User: An arginine stands out on a loop of my target, the double-headed protease inhibitor of the mammalian submandibular gland. What suits a 72-residue minibinder to the site around it?

Target: GPPPAIGREVDCSNYKGKGSQIACPRLHQPICGTDHKTYSNECMFCALTLNKKFEVRKLQDTACDIECTEYSDMCTMDYRPLCGSDGKNYSNKCSFCNAVKKSRGTIFLAKHGEC

Starting binder: MKEPIKELKDEFLAILRKKEKEDPKHEFTYKELFKLAEKIYNRVFKKEKLSEERKEDIIDDVIIKAFYALQQ

In silico complex, binder last:
């Protein structure tokens, strides 16, 4: 069957129905989504994720260890390996982030370096 | 592709910092942020043939990074 969801659900119920009119404070309380993007606070997380085609959950109450906000479909051949929670070696950040997107947020970083 | 994304983010952040200096209590809505970023995107990416889905992903990523940087 499909891999189990990871992370914790974020309660965005106070923002449902507001759509693009969600206004967020300049509060710095970063969280990392299962999309491996660092949101500055919960309001921003909700504003940007409520209407996604797939659920984005909270991975941790800090900035992400690996930030996947600027990735490319065409990864370079540089070797800076990362070990995924799926047990696979990823040759670099670009390939890890592509796998996160393809899996729709079901893998996280197990450790830096090879597994 | 990374240079156009960086240019978009840097210019977008500069606009946000100017607006914040002019009105420190202003709270940005997502609609406002998206429209501002989209205007820059259309100029910076005018030679690119990207899908609407990809365009929206880039803009959302830029909003995330710029808003985070604004609070540093």
């Amino acid at each position: 069957g499909p891999p189990p969801a990871i992370g914790r659900e974020v309660d965005c119920s106070n923002y449902k129905g507001k759509g693009s009119q969600i206004a967020c404070p300049r509060l710095h309380q970063p969280i990392c989504g299962t999309d491996h993007k660092t949101y500055s606070n919960e309001c921003m997380f909700c504003a940007l994720t409520l209407n996604k085609k797939f659920e984005v959950r909270k991975l941790q109450d800090t900035a992400c260890d690996i930030e996947c906000t600027e990735y490319s479909d065409m990864c370079t051949m540089d070797y800076r390996p990362l070990c995924g929670s799926d047990g696979k070696n990823y040759s670099n950040k670009c390939s890890f982030c592509n796998a996160v997107k393809k899996s729709r947020g079901t893998i996280f970083l197990a450790k830096h370096g090879e597994c | 592709m990374k240079e156009p994304i960086k240019e978009l983010k840097d210019e977008f952040l500069a606009i946000l910092r100017k607006k914040e200096k002019e009105d420190p209590k202003h709270e940005f809505t997502y609609k406002e942020l998206f429209k501002l970023a989209e205007k820059i995107y259309n100029r910076v990416f005018k030679k690119e043939k990207l899908s609407e889905e990809r365009k929206e992903d880039i803009i959302d990523d830029v909003i995330i990074k710029a808003f985070y940087a604004l609070q540093q």

Expert: Each variant is compared with the template, the best design so far, and only an improvement replaces it. All structures and binding effects here are computed, not measured.

User: Binder Glu27 grazes target Ala23, Cys24 and Pro25, while binder Lys65 rests on target Thr69 and Glu70. Quick check on Glu27→Tyr with Lys65→His: gain, loss or wash?

Expert: A predicted loss. Tyr27 settles against those three loop residues, but His65 has no lasting contact. That detachment may be the cost, though neither replacement is tested alone.

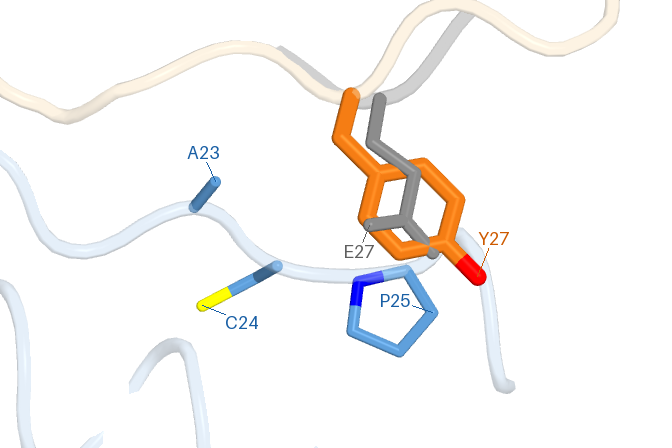
Glu27→Tyr beside target Ala23, Cys24 and Pro25, with the old side chain gray, the new orange and the target's residues blue. These views use one predicted model apiece and draw its polar contacts as dashes; the description keeps to bonds found in a majority of the models.

User: Binder Phe67 lies against target Met44, and binder Gln72 brushes target His28. Is Phe67→Met with Gln72→Glu better, worse or the same?

Expert: About the same, by prediction. Met67 still meets Met44, while Glu72 finds no steady partner. Another sizeable hydrophobic side chain can apparently stand in for the ring.

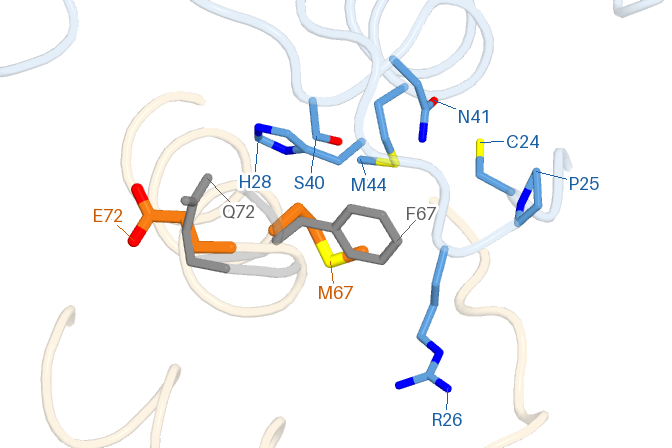
Phe67→Met and Gln72→Glu, with target Arg26, His28 and Met44.

User: Binder Tyr68 touches target His28, Thr38 and Ser40. Is Tyr68→Gln deleterious?

Expert: No, it is modelled as neutral. Gln68 hydrogen-bonds to the backbone of Thr38, and binder Gln71 gains contacts with target Arg26 and His28, perhaps offsetting the lost ring packing.

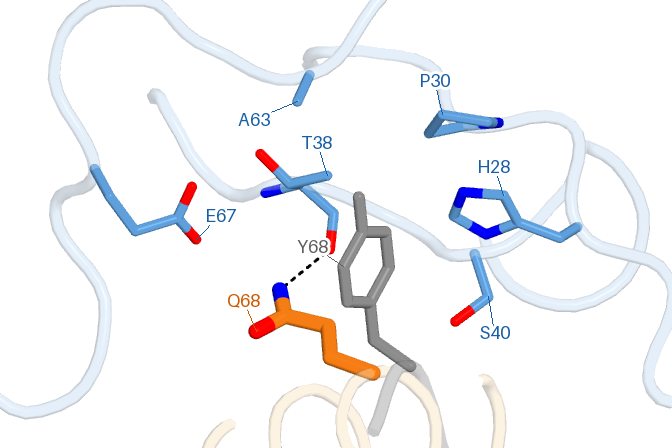
Tyr68→Gln near target His28, Thr38 and Ser40.

User: On the binder's third helix, Asp61 forms a salt bridge with target Lys37 and touches target Thr69. Can Asp61→Leu out-bind the template?

Expert: No, it is predicted to fall short. Leu61 keeps the Thr69 contact but cannot pair with the lysine's charged tip, which likely needs a polar partner.

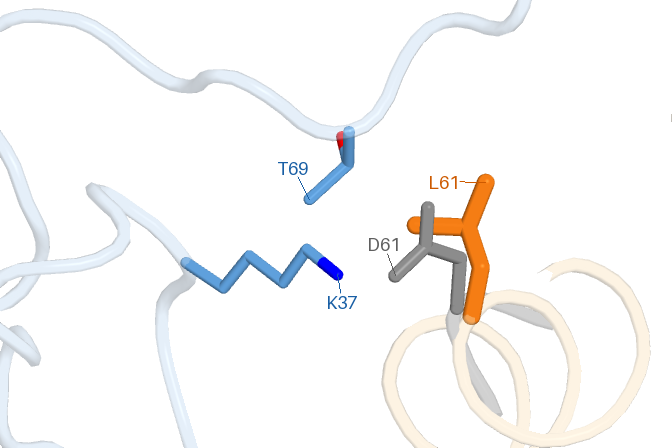
Asp61→Leu beside target Lys37 and Thr69.

User: One turn along, binder Ile64 nestles against target Lys37, Tyr39 and Leu48. Is Ile64→Val worth pursuing?

Expert: No, its predicted binding is far worse. Val64 retains Tyr39 and Leu48 but loses Lys37, and the salt bridge from binder Asp60 to target Lys52 disappears. Valine is only one carbon smaller, suggesting that this spot needs filling closely.

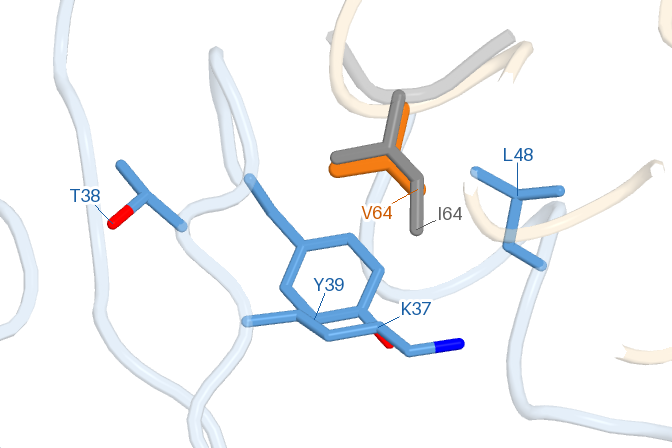
Ile64→Val among target Lys37, Tyr39 and Leu48.

User: To decide what to keep, should we expect Phe67→Tyr, at the binder's contact with target Met44, to bind worse?

Expert: No, about the same is expected. Tyr67 stays against Met44 and adds a hydrogen bond to the backbone of target Cys24. That bond may merely repay the cost of taking the hydroxyl out of water.

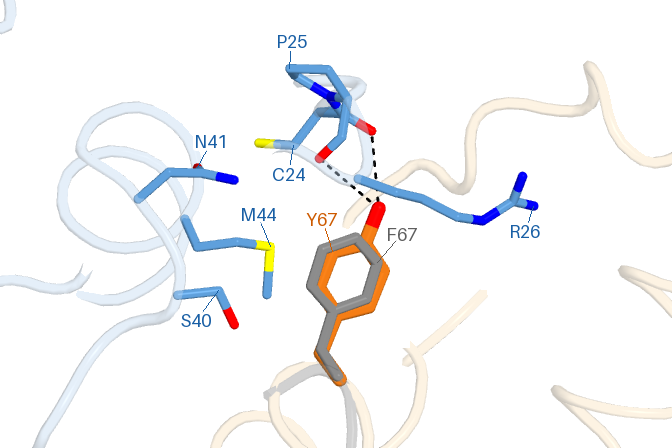
Phe67→Tyr near target Cys24 and Met44.

User: Glu20, on the binder's first helix, lies along target Arg26 and forms a salt bridge with it; binder Asp61 pairs with target Lys37. Glu20→Tyr with Asp61→Asn: gain, loss or wash?

Expert: A predicted gain, so both enter the template. Tyr20 rests on Arg26, while Asn61 hydrogen-bonds to Lys37 and still touches target Thr69. Binder Asp57 also forms a salt bridge with Lys37. An aromatic ring may suit arginine's flat end while the lysine keeps polar company, but neither replacement can be credited alone.

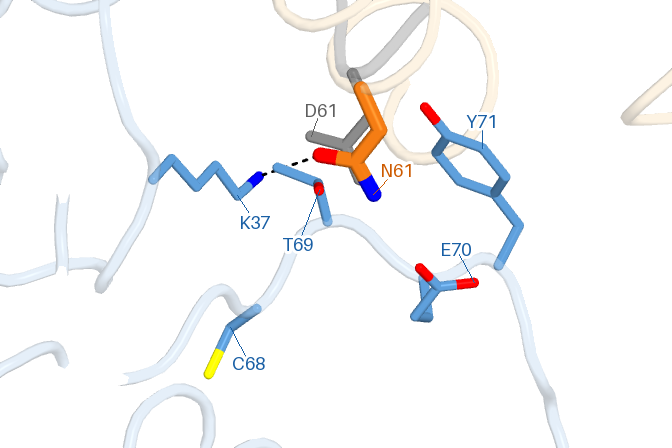
Asp61→Asn beside target Lys37 and Thr69.

User: Binder Asn61 now bonds to target Lys37, and binder Gln72 only skims target His28. Is Asn61→Trp with Gln72→Met better, worse or the same?

Expert: Far worse, as computed. Met72 lies against His28 and Trp61 against target Thr69, but the bond to Lys37 is gone. The echo of the leucine variant points toward position 61, although Met72 could contribute.

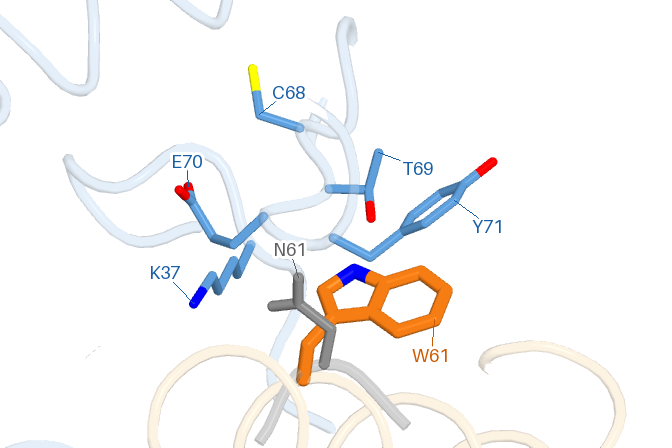
Asn61→Trp near target Lys37, Thr69 and Glu70.

User: At the end of the third helix, binder Gln71 touches target Arg26 and His28. Is Gln71→Ser deleterious?

Expert: No, it is predicted to be advantageous and joins the template. Ser71 hydrogen-bonds to His28. Elsewhere, binder Lys9 pairs with target Glu70 and binder Asn61 bonds to the backbone of target Thr69, while some other contacts lapse. A well-placed polar interaction with the target loop may explain the gain.

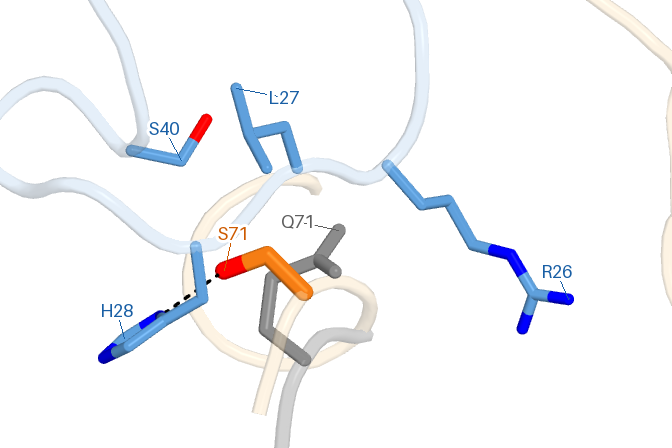
Gln71→Ser beside target Arg26 and His28.

User: Binder Asp60 touches target Leu48 and forms a salt bridge with target Lys52. Can Asp60→Lys out-bind the template?

Expert: No, it falls far short in the predictions. Lys60 still touches Leu48, but loses the bridge and brings positive charge close to target Lys37. Attraction probably gives way to repulsion.

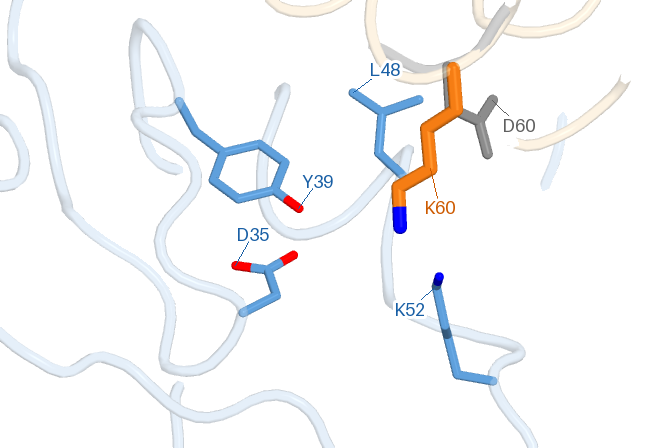
Asp60→Lys near target Leu48 and Lys52.

User: Binder Arg54 leans on target Tyr71 and pairs with target Asp73, while binder Ser71 bonds to target His28. Is Arg54→Lys with Ser71→Glu worth pursuing?

Expert: Not for binding, which is predicted to be about unchanged. Lys54 keeps both contacts. Glu71 still touches His28 but trades the hydrogen bond for a salt bridge with target Arg26, so one polar link may substitute for another.

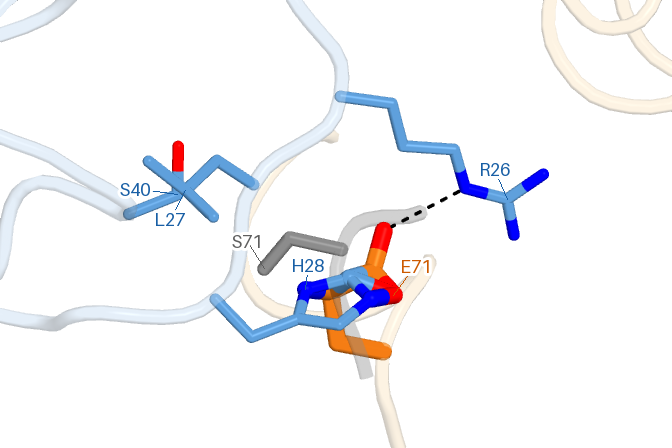
Ser71→Glu beside target Arg26 and His28.

User: Should Arg54→Tyr, replacing that same binder arginine beside target Tyr71 and Asp73, bind worse than the template?

Expert: No, it is expected to bind about equally. Tyr54 stays against Tyr71 without the salt bridge, which suggests that this charge pair adds little.

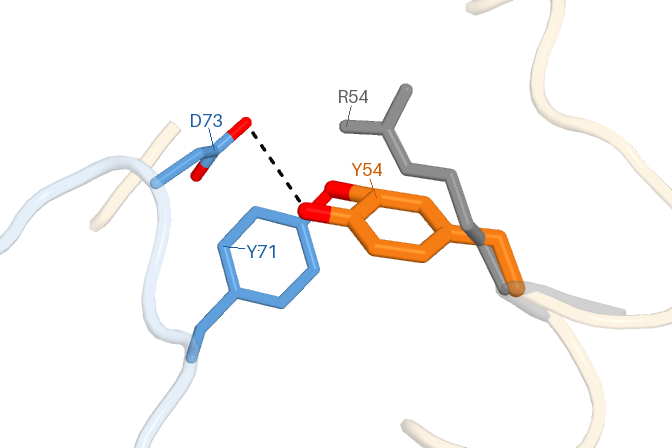
Arg54→Tyr with target Tyr71 and Asp73.

User: Binder Met1 has no stable hold on the target. Met1→Ile together with Arg54→Tyr: gain, loss or wash?

Expert: A predicted wash. Ile1 is likewise unengaged, and Tyr54 again meets target Tyr71. The binder's first residue seems to lie outside the interface.

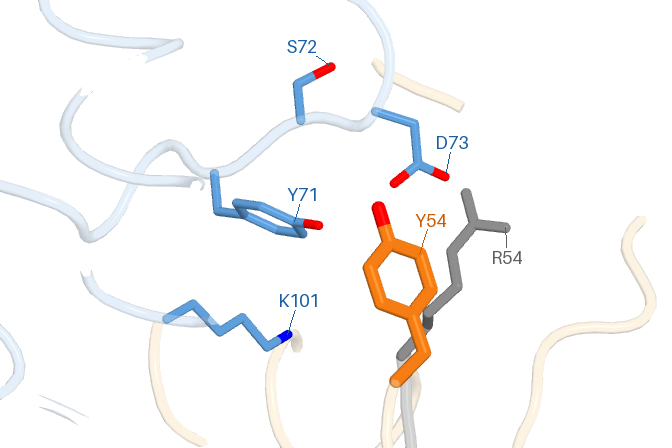
Arg54→Tyr near target Tyr71, Asp73 and Lys101.

User: Thr29, in the loop before the binder's second helix, touches target Gln21, Ile22 and Ala23. Is Thr29→Val better, worse or the same?

Expert: Much the same, as modelled. Val29 keeps Gln21 and Ala23, though a few contacts fade, including a backbone bond between binder Tyr30 and target Ser20. Valine's similar branched shape may be enough here.

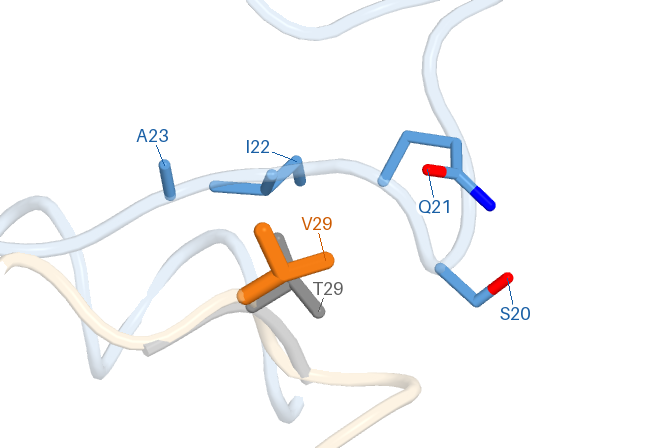
Thr29→Val alongside target Gln21, Ile22 and Ala23.

User: Binder Tyr20 rests on target Arg26, and binder Phe67 now spans target Cys24, Pro25, Arg26 and Met44. Is Tyr20→Arg with Phe67→Leu deleterious?

Expert: Yes, the predicted loss is large. Arg20 puts like charge beside Arg26, and Leu67 reaches only Met44. Binder Tyr30 also loses its backbone bond to target Ile22. Repulsion, reduced packing or both could be responsible.

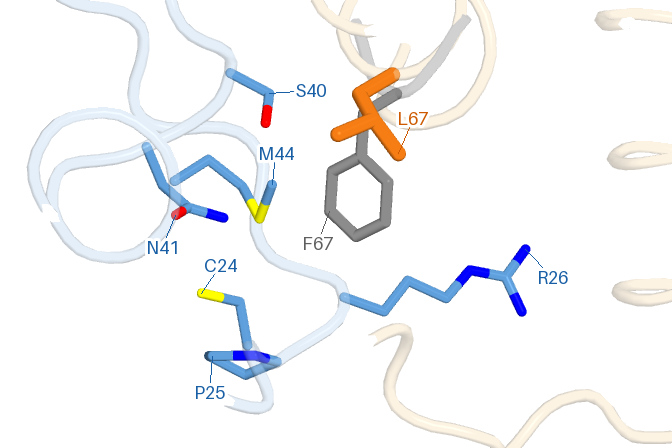
Phe67→Leu among target Cys24, Pro25, Arg26 and Met44.

User: Binder Leu70, late in the third helix, hardly reaches target Arg26. Can Leu70→Tyr out-bind the template?

Expert: Yes, it is predicted to, and it becomes the template. Tyr70 lies against Arg26 and bonds to it through its backbone. Binder Gln72 adds another backbone bond to that arginine, and binder Leu33 meets target Met44. The larger ring plausibly helps enclose the arginine.

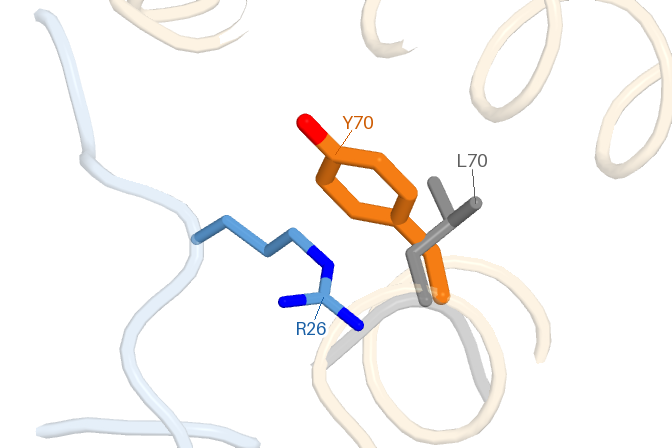
Leu70→Tyr beside target Arg26.

User: Which design ranks highest overall?

Expert: The one carrying Glu20→Tyr, Asp61→Asn, Leu70→Tyr and Gln71→Ser. It is predicted to bind far better than the start, with a confidently modelled interface.

Its sequence: MKEPIKELKDEFLAILRKKYKEDPKHEFTYKELFKLAEKIYNRVFKKEKLSEERKEDIIDNVIIKAFYAYSQ

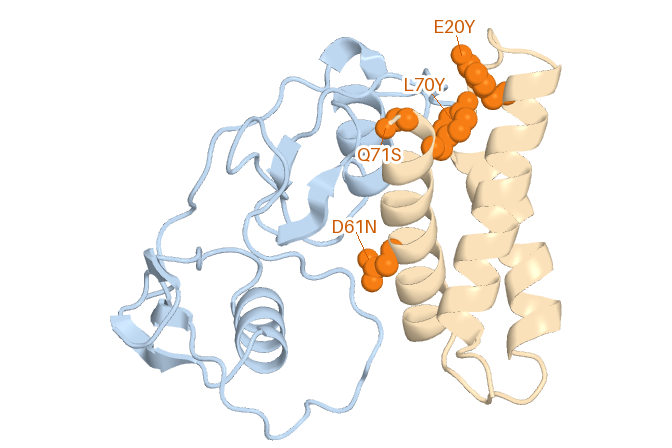
The final complex, with the target pale blue, the binder pale orange and side chains that differ from the start as orange spheres.

User: What does this target want from a binder?

Expert: The predictions favor surrounding target Arg26 with aromatic side chains: tyrosine at binder position 70 and, less certainly, at 20. Nearby they favor a polar partner for that loop at binder position 71, such as serine, and phenylalanine, tyrosine or methionine at 67 against target Met44. Binder Phe28, Tyr30 and Lys31 hold the target's Ser20 to Cys24 stretch through backbone bonds, though their side chains are untested.

Along the binder's third helix, the favored pattern is aspartate at 60 for target Lys52, asparagine or aspartate at 61 for target Lys37, and isoleucine at 64 against target Tyr39 and Leu48. Binder positions 1, 29, 54 and 68 tolerate the replacements tried. The predictions argue against shrinking Ile64, placing positive charge at 60 or putting a hydrophobic side chain at 61, and, on paired evidence only, against Arg20 with Leu67 or Tyr27 with His65.